Designing a minibinder against ribosome hibernation promoting factor

The target is ribosome hibernation promoting factor, a bacterial protein that helps hold ribosomes in an inactive state. The site considered here spans two helices, a loop and the end of a strand, and the binder is a helical protein of 63 residues. All structures and outcomes below are predictions, with no affinity measurements behind them.

Target sequence: MQINLTGHHVDITEPLRGYVDTKFARLERHLDHVINAHVILSVEKLRQKAEATLLINGTSVFADAVHEDMYAAIDGLVDKLDRQVIKYKEKRQSYRGGKGVTESDSDDESLAN

Starting binder: EDKIERYLRTLTIEQLENEMEMLAKQAKRTDSDDAREWKIKIYNMARRVLAEKKAEEAAAANQ

Computed backbone of the complex, before any changes:
């Protein structure tokens, strides 16, 4: 996965870049065809904001999160992206579970991590 | 991780000490386990690099 990390009024230090890389690498383990991630880190008054757009097999997924600590904002961002990725995988595998397996029991769409 | 260590080596002793103080404060205040672990990891790297820089300075002063 190619990660384009941009700071808007935020200094992108190597420790910060490394945290982003590490968190997104864990996300990538659930994905087969992510080509690009565009990540923007910014500050809004007393809040740190992390946003990202993932390019997955011709589709894009977006999320953002805010927190007083940038590293925690990145955590929230990745959690939201992970949820979107699960929805994307369910859509790619989308078929109604015609065998009565899929309702609220345990299918990709209801599987929590 | 090697990139982070190389970055830390580009910092002055004062910059490293400031970074370590900030990391410790942030690690204490964060409610994120992953962020805390990461900051502690970087703190320990910085402490190691700081000790090496101080030893190098002492060795150079003795020559």

One target helix presents E14, P15, G18 and Y19, followed by the basic K23 and R26. Nearby, H67, E68 and D69 lead into a helix carrying Y71, A72 and D75. Initially, the binder's first helix rests I4 and Y7 on target E14 and P15. Its loop residues T30, D31 and S32 supply hydrogen bonds, and its third helix lies across target Y19 and Y71. Each round makes one or two swaps in the binder and compares the result with the best design so far, the current lead.

Round 1. The swap Y7->W, in the first helix, is predicted to bind better than the starting design. Tyrosine lies against target E14 and P15, and tryptophan keeps both contacts while also reaching T13. The larger ring probably helps by covering more surface in this setting. The variant becomes the current lead.

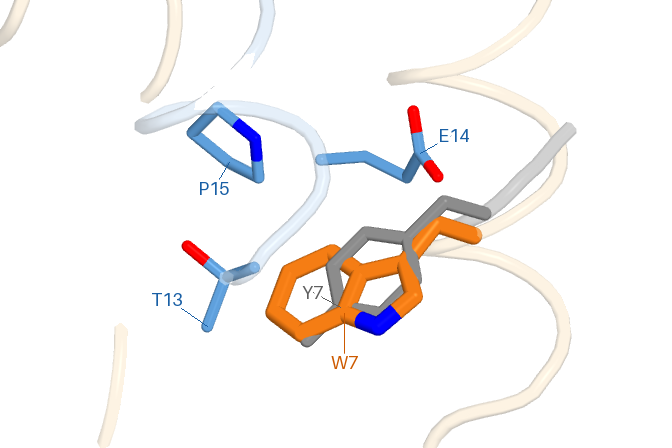
Y7->W beside target T13, E14 and P15, with the old side chain gray, the new one orange and target residues blue. Throughout, dashed lines are the polar contacts of just the one model drawn; only those that persist from model to model count as bonds in the text.

Round 2. K3->L, also in the first helix, leaves predicted binding about the same. Both lysine and leucine only graze target E14, suggesting that neither the lysine's charge nor the leucine's hydrophobic surface is put to much use. The swap is not kept.

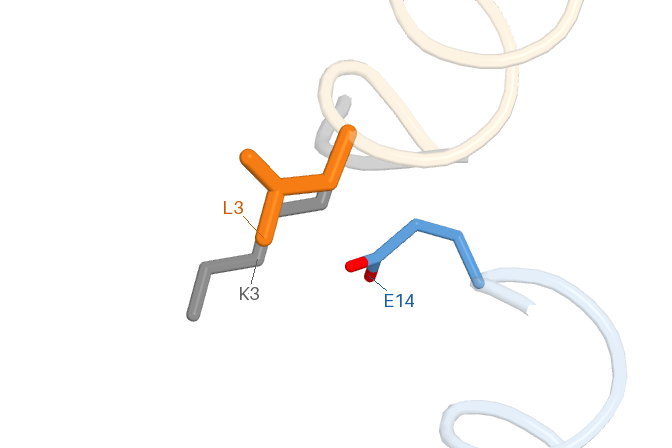
K3->L near target E14.

Round 3. With I4->Y in the first helix and A35->M in the third, the binder is far less likely to bind, by the model. In the current lead, I4 rests on target E14 and P15, while A35 touches target Y71 and makes a backbone hydrogen bond with Y19. Larger side chains may crowd these close contacts, but the variant cannot be placed reliably and neither swap is tested alone. Both are dropped.

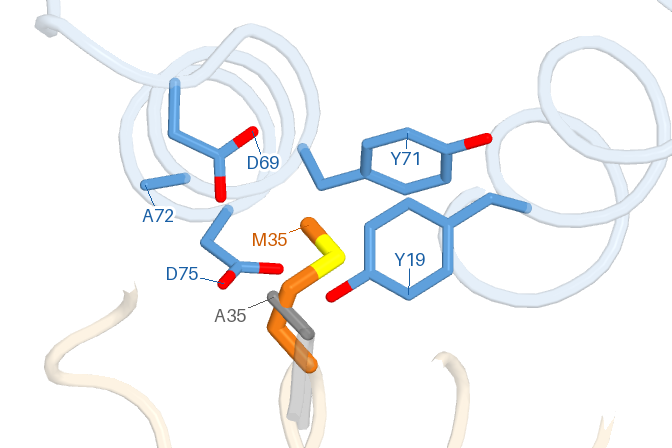
A35->M laid onto the earlier pose, with target Y19, D69, Y71, A72 and D75.

Round 4. The third-helix pair K39->L and I42->V is computed to be favorable. Leucine gives up the lysine's salt bridge to target D69 but stays against Y71, and the shorter valine nearly loses touch with target P15. Binder L23 now meets P15, and binder D34 and A35 settle against target Y19, although W7 leaves target T13 and W38 leaves Y71. The repacking may outweigh the lost ion pair, but the credit cannot be divided. Both swaps carry forward.

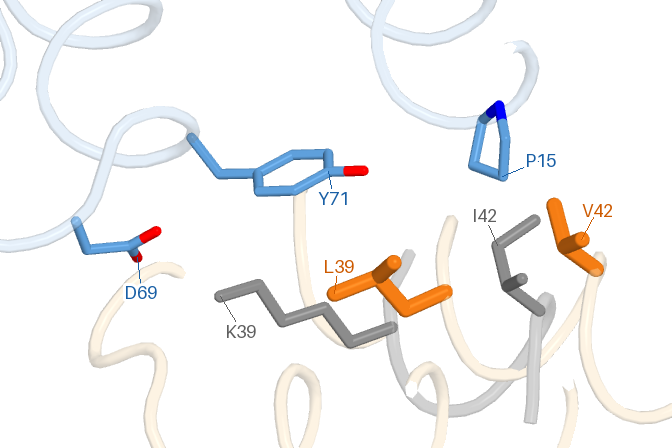
K39->L and I42->V with target P15, D69 and Y71.

Round 5. Combining D31->F in the loop with N44->Y in the third helix outperforms the current lead in silico. By now the aspartate only brushes target D69. Phenylalanine lies against target H67 and E68 and makes a backbone hydrogen bond to D69, while binder S32 gains contact with target Y71. Replacing a negative charge with a ring plausibly suits this acidic patch. Neither residue at position 44 touches the target consistently, though an indirect contribution remains possible. Both swaps are kept.

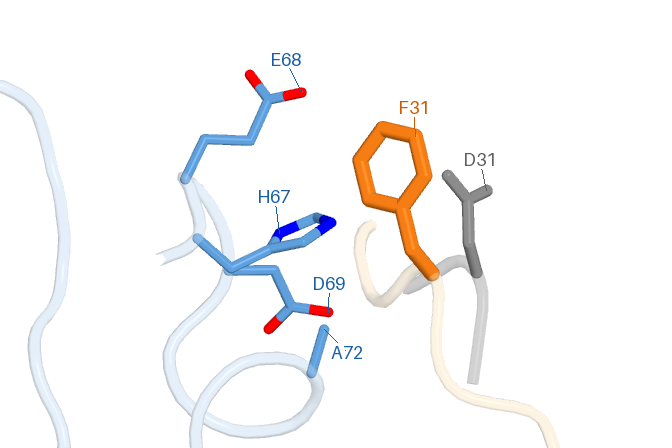
D31->F beside target H67, E68, D69 and A72.

Round 6. A binder carrying W7->N and F31->Y is predicted to bind more weakly. Asparagine keeps target E14 but loses P15, as does binder I4. Tyrosine preserves the phenylalanine's contacts and adds a hydrogen bond to target E68. Reduced cover of the nonpolar proline ring therefore seems the likelier cause, and the current lead stands.

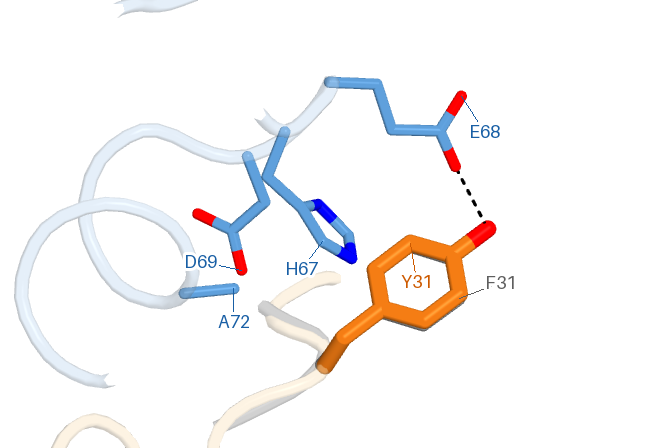
F31->Y with target H67, E68, D69 and A72.

Round 7. On its own, F31->Y is computed to be neutral. The ring still lies on target H67 and E68, and the extra hydrogen bond to E68 brings no evident gain, perhaps because it merely replaces bonds to water. This points to W7->N as the liability in round 6. F31 stays.

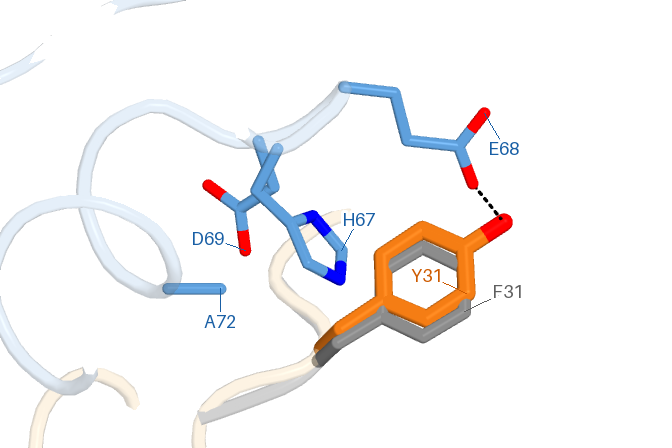
The single swap F31->Y beside target H67, E68, D69 and A72.

Round 8. Near the binder's amino terminus, D2->S and K3->R yield a design predicted to bind more tightly. Position 2 has no lasting target contact before or after, and K3 has none at this stage. Arginine forms a salt bridge with target E14 and lies against target R17, despite their like charges. Its flat guanidinium group can both pair with a carboxylate and stack on another arginine, making it the likelier contributor, although it is not tested alone. Both swaps join the current lead.

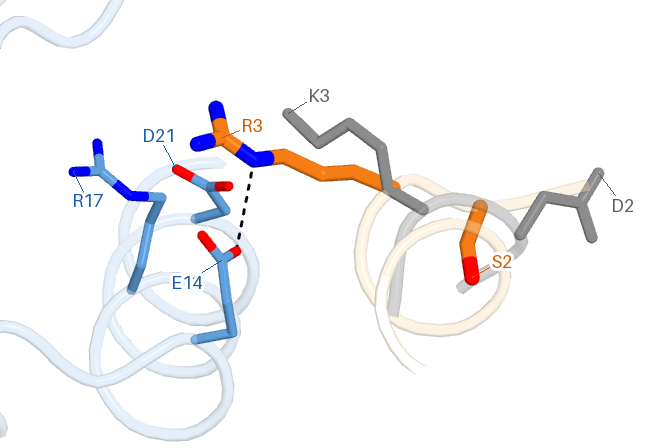
K3->R and D2->S with target E14, R17 and D21.

Round 9. The reversal W7->Y performs about as well as the current lead in silico. Tyrosine holds target E14 but not P15. Tryptophan's extra contact with target T13 disappeared in round 4, which may explain why its early advantage is no longer seen. W7 is retained.

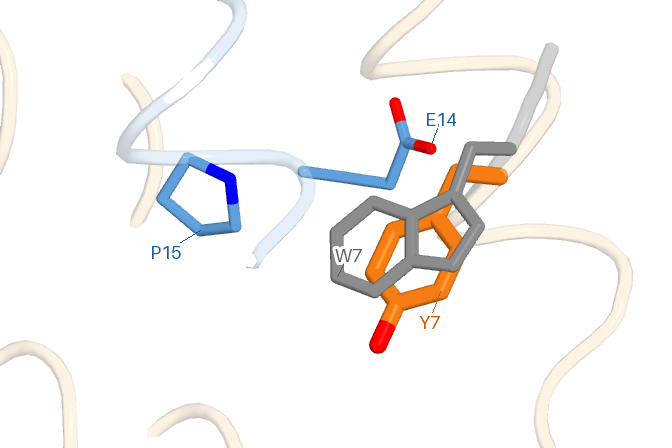
W7->Y next to target E14 and P15.

Round 10. Together, F31->Y and D34->H make little difference to predicted binding. Tyrosine again adds its hydrogen bond to target E68. Early in the third helix, histidine stays against target Y19 but trades the aspartate's salt bridges with K23 and R26 for a hydrogen bond to K23. It also removes a negative charge near target D75, so lost attraction and relieved repulsion may roughly cancel. Neither swap is adopted.

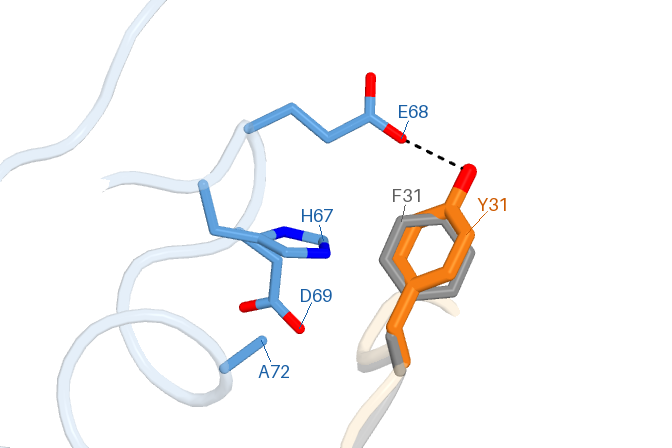
F31->Y among target H67, E68, D69 and A72.

Round 11. Q26->Y in the second helix and S32->K in the loop are computed to be strongly unfavorable as a pair. Serine hydrogen-bonds to target Y19 and D75 and touches Y71, whereas lysine finds no stable partner. Tyrosine presses on target D69 and Y71, where glutamine only skimmed Y71. The binder shifts, pulling F31 off target H67 and E68 and L23 off P15. New contacts at target T13 and P15 apparently cannot compensate, and the pair is discarded.

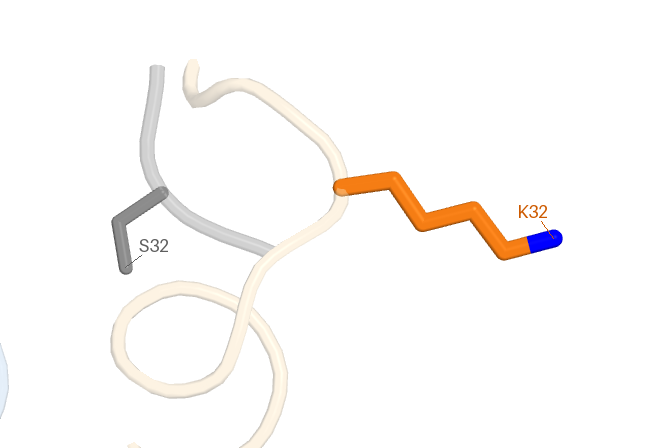
S32->K with the old binder laid onto the new pose and no target residue close enough to draw.

Round 12. The variant with S32->Q and D34->E is predicted to bind far worse. Glutamine touches target D75 but loses the serine's hydrogen bonds, and glutamate keeps the salt bridges to target K23 and R26 but leaves Y19. Binder Q26 takes over from T30 in bonding to target D69, while F31 loses H67 and E68. Longer side chains seem to unseat the loop even when charge is conserved. The current lead is unchanged.

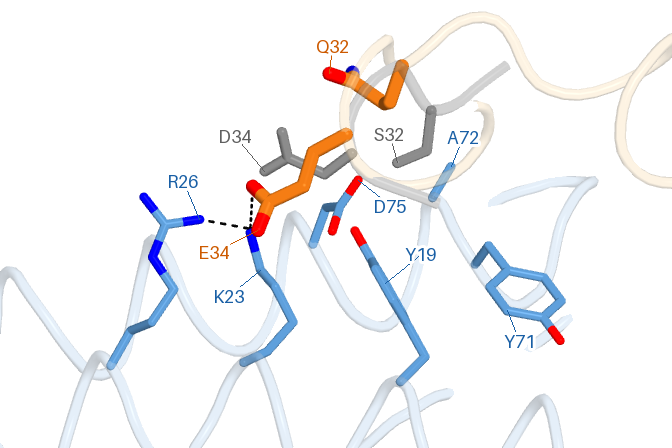
D34->E and S32->Q with target Y19, K23, R26, Y71, A72 and D75.

Round 13. Pairing T30->N in the loop with W38->L in the third helix underperforms by a wide margin in silico. Tryptophan covers target G18 and Y19 and donates a hydrogen bond to the backbone of P15, but leucine retains only the Y19 contact. Asparagine preserves the threonine's bond to target D69, yet neighboring F31 loses its backbone bond there and its contact with E68. Either swap could be responsible, and neither is kept.

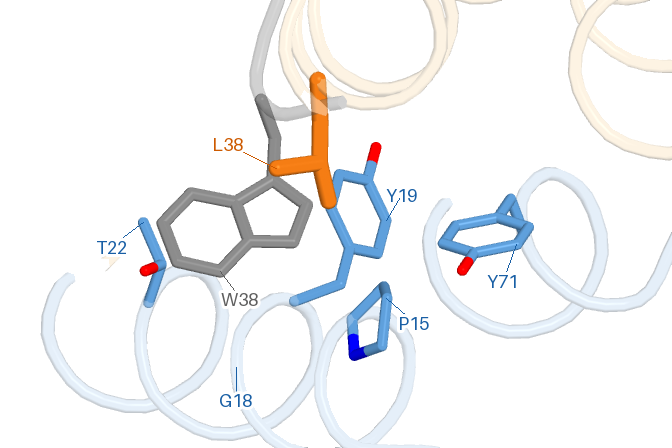
W38->L beside target P15, G18, Y19, T22 and Y71.

Round 14. S32->K with W38->F makes the design much less likely to bind, by the model. No dependable bound arrangement emerges, so only the old contacts offer clues. Phenylalanine cannot supply the tryptophan's hydrogen bond to the target P15 backbone, and lysine failed to replace the serine's bonds in round 11. Both losses may matter, and the swaps are set aside.

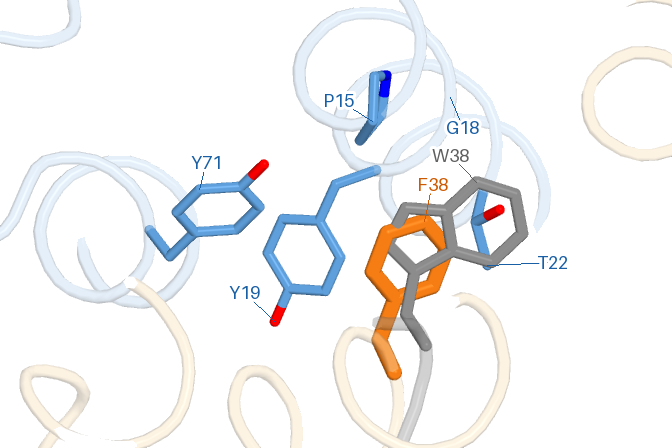
W38->F with target P15, G18, Y19, T22 and Y71.

Round 15. The combination of I4->L and Q26->F is computed to be unfavorable. Leucine touches target E14 and P15 just as isoleucine does, and phenylalanine gives up the glutamine's marginal contact with target Y71. In the binder's loop, F31 no longer lies against target D69, nor S32 against Y71. The loop may be loosened, but the contacts do not reveal which swap is responsible. I4 and Q26 remain.

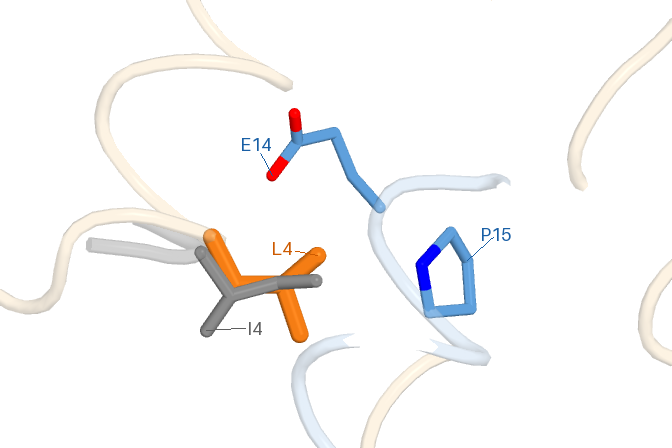
I4->L against target E14 and P15.

Round 16. With the adjacent swaps T30->N and F31->N, the binder is predicted to bind far more weakly. Position 30 still hydrogen-bonds to target D69, but N31 keeps none of the phenylalanine's hold on H67, E68 and D69. Binder S32 also loses target Y19 and Y71. Removing the ring plausibly releases the loop, although T30->N is shared with round 13 and may carry its own cost. Both are rejected.

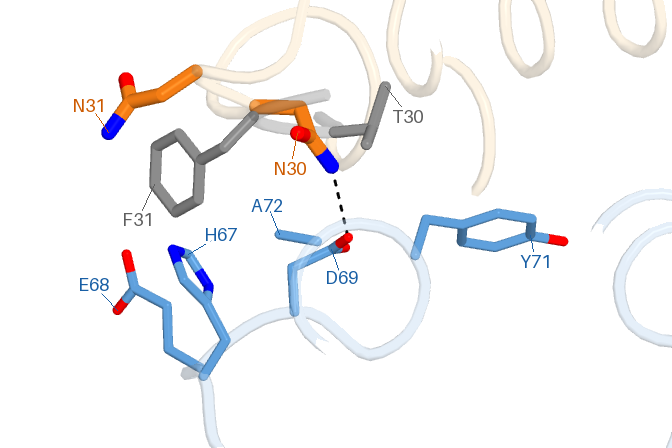
F31->N and T30->N with target H67, E68, D69, Y71 and A72.

Round 17. W38->Y leaves the design about as likely to bind, by the model. Tyrosine covers target G18 and Y19 as tryptophan does, also rests on P15, and hydrogen-bonds to the backbone at P15 and Y19. Alongside rounds 13 and 14, this suggests that the position suits an aromatic ring bearing a hydrogen-bond donor. Because glycine has no side chain, such a ring can lie close to the target helix at G18. The current lead keeps W38.

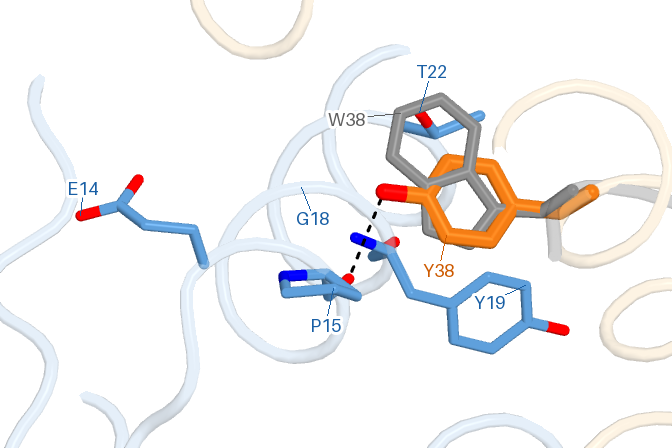
W38->Y beside target E14, P15, G18, Y19 and T22.

Round 18. Tried alone again, now in the lead carrying S2 and R3, F31->Y has no appreciable computed effect. Either ring contacts target H67, E68 and D69, and the added hydrogen bond to E68 once more seems dispensable. F31 stays in place.

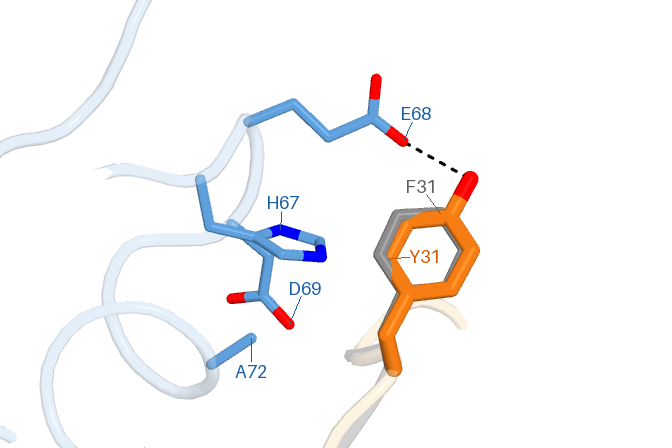
F31->Y next to target H67, E68, D69 and A72.

Round 19. A design with W7->Y and L39->F underperforms the current lead in silico. Tyrosine loses target P15, while phenylalanine touches target Y71 as leucine does. Since W7->Y alone is neutral in round 9, L39->F is the likelier cause. A bulkier, more rigid side chain may fit less well, though the contacts do not show why. Neither swap is carried forward.

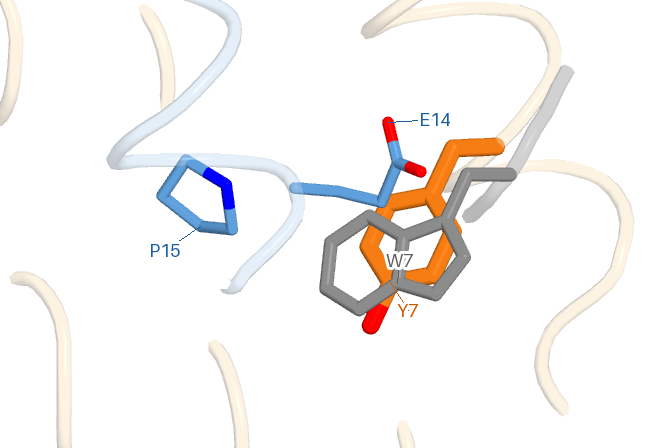
W7->Y with target E14 and P15.

The best design overall is the lead from round 8, carrying D2->S, K3->R, Y7->W, D31->F, K39->L, I42->V and N44->Y. It is predicted to bind far better than the starting design, and its interface is modelled with confidence.

Final binder: ESRIERWLRTLTIEQLENEMEMLAKQAKRTFSDDAREWLIKVYYMARRVLAEKKAEEAAAANQ

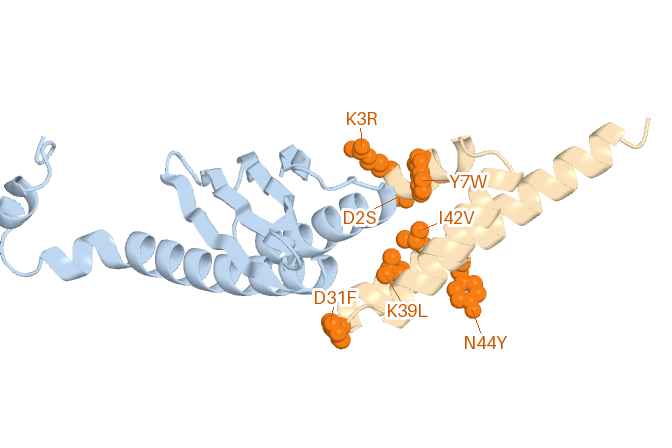
The final complex, with the target pale blue, the binder pale orange and side chains that differ from the start as orange spheres.

Against this target, the predictions favor a binder that covers P15 with nonpolar side chains, here I4, L23 and an aromatic residue at position 7, and that offers arginine at position 3 to target E14. Over target G18 and Y19, they favor tryptophan or tyrosine at binder position 38, combining a flat ring with a donor for the target backbone. Small A35 and aliphatic L39 suit target Y71. Binder D34 pairs with target K23 and R26, although histidine appears to be tolerated.

In the binder's loop, the favored pattern is threonine at 30 to bond with target D69, phenylalanine or tyrosine at 31 to lie on H67 and E68, and a compact serine at 32 to bridge Y19 and D75. The predictions discourage long side chains at 32, loss of the rings at 7, 31 or 38, and added bulk at 26, 35 or 39. These cautions all come from paired swaps, so the share of any single position remains an inference.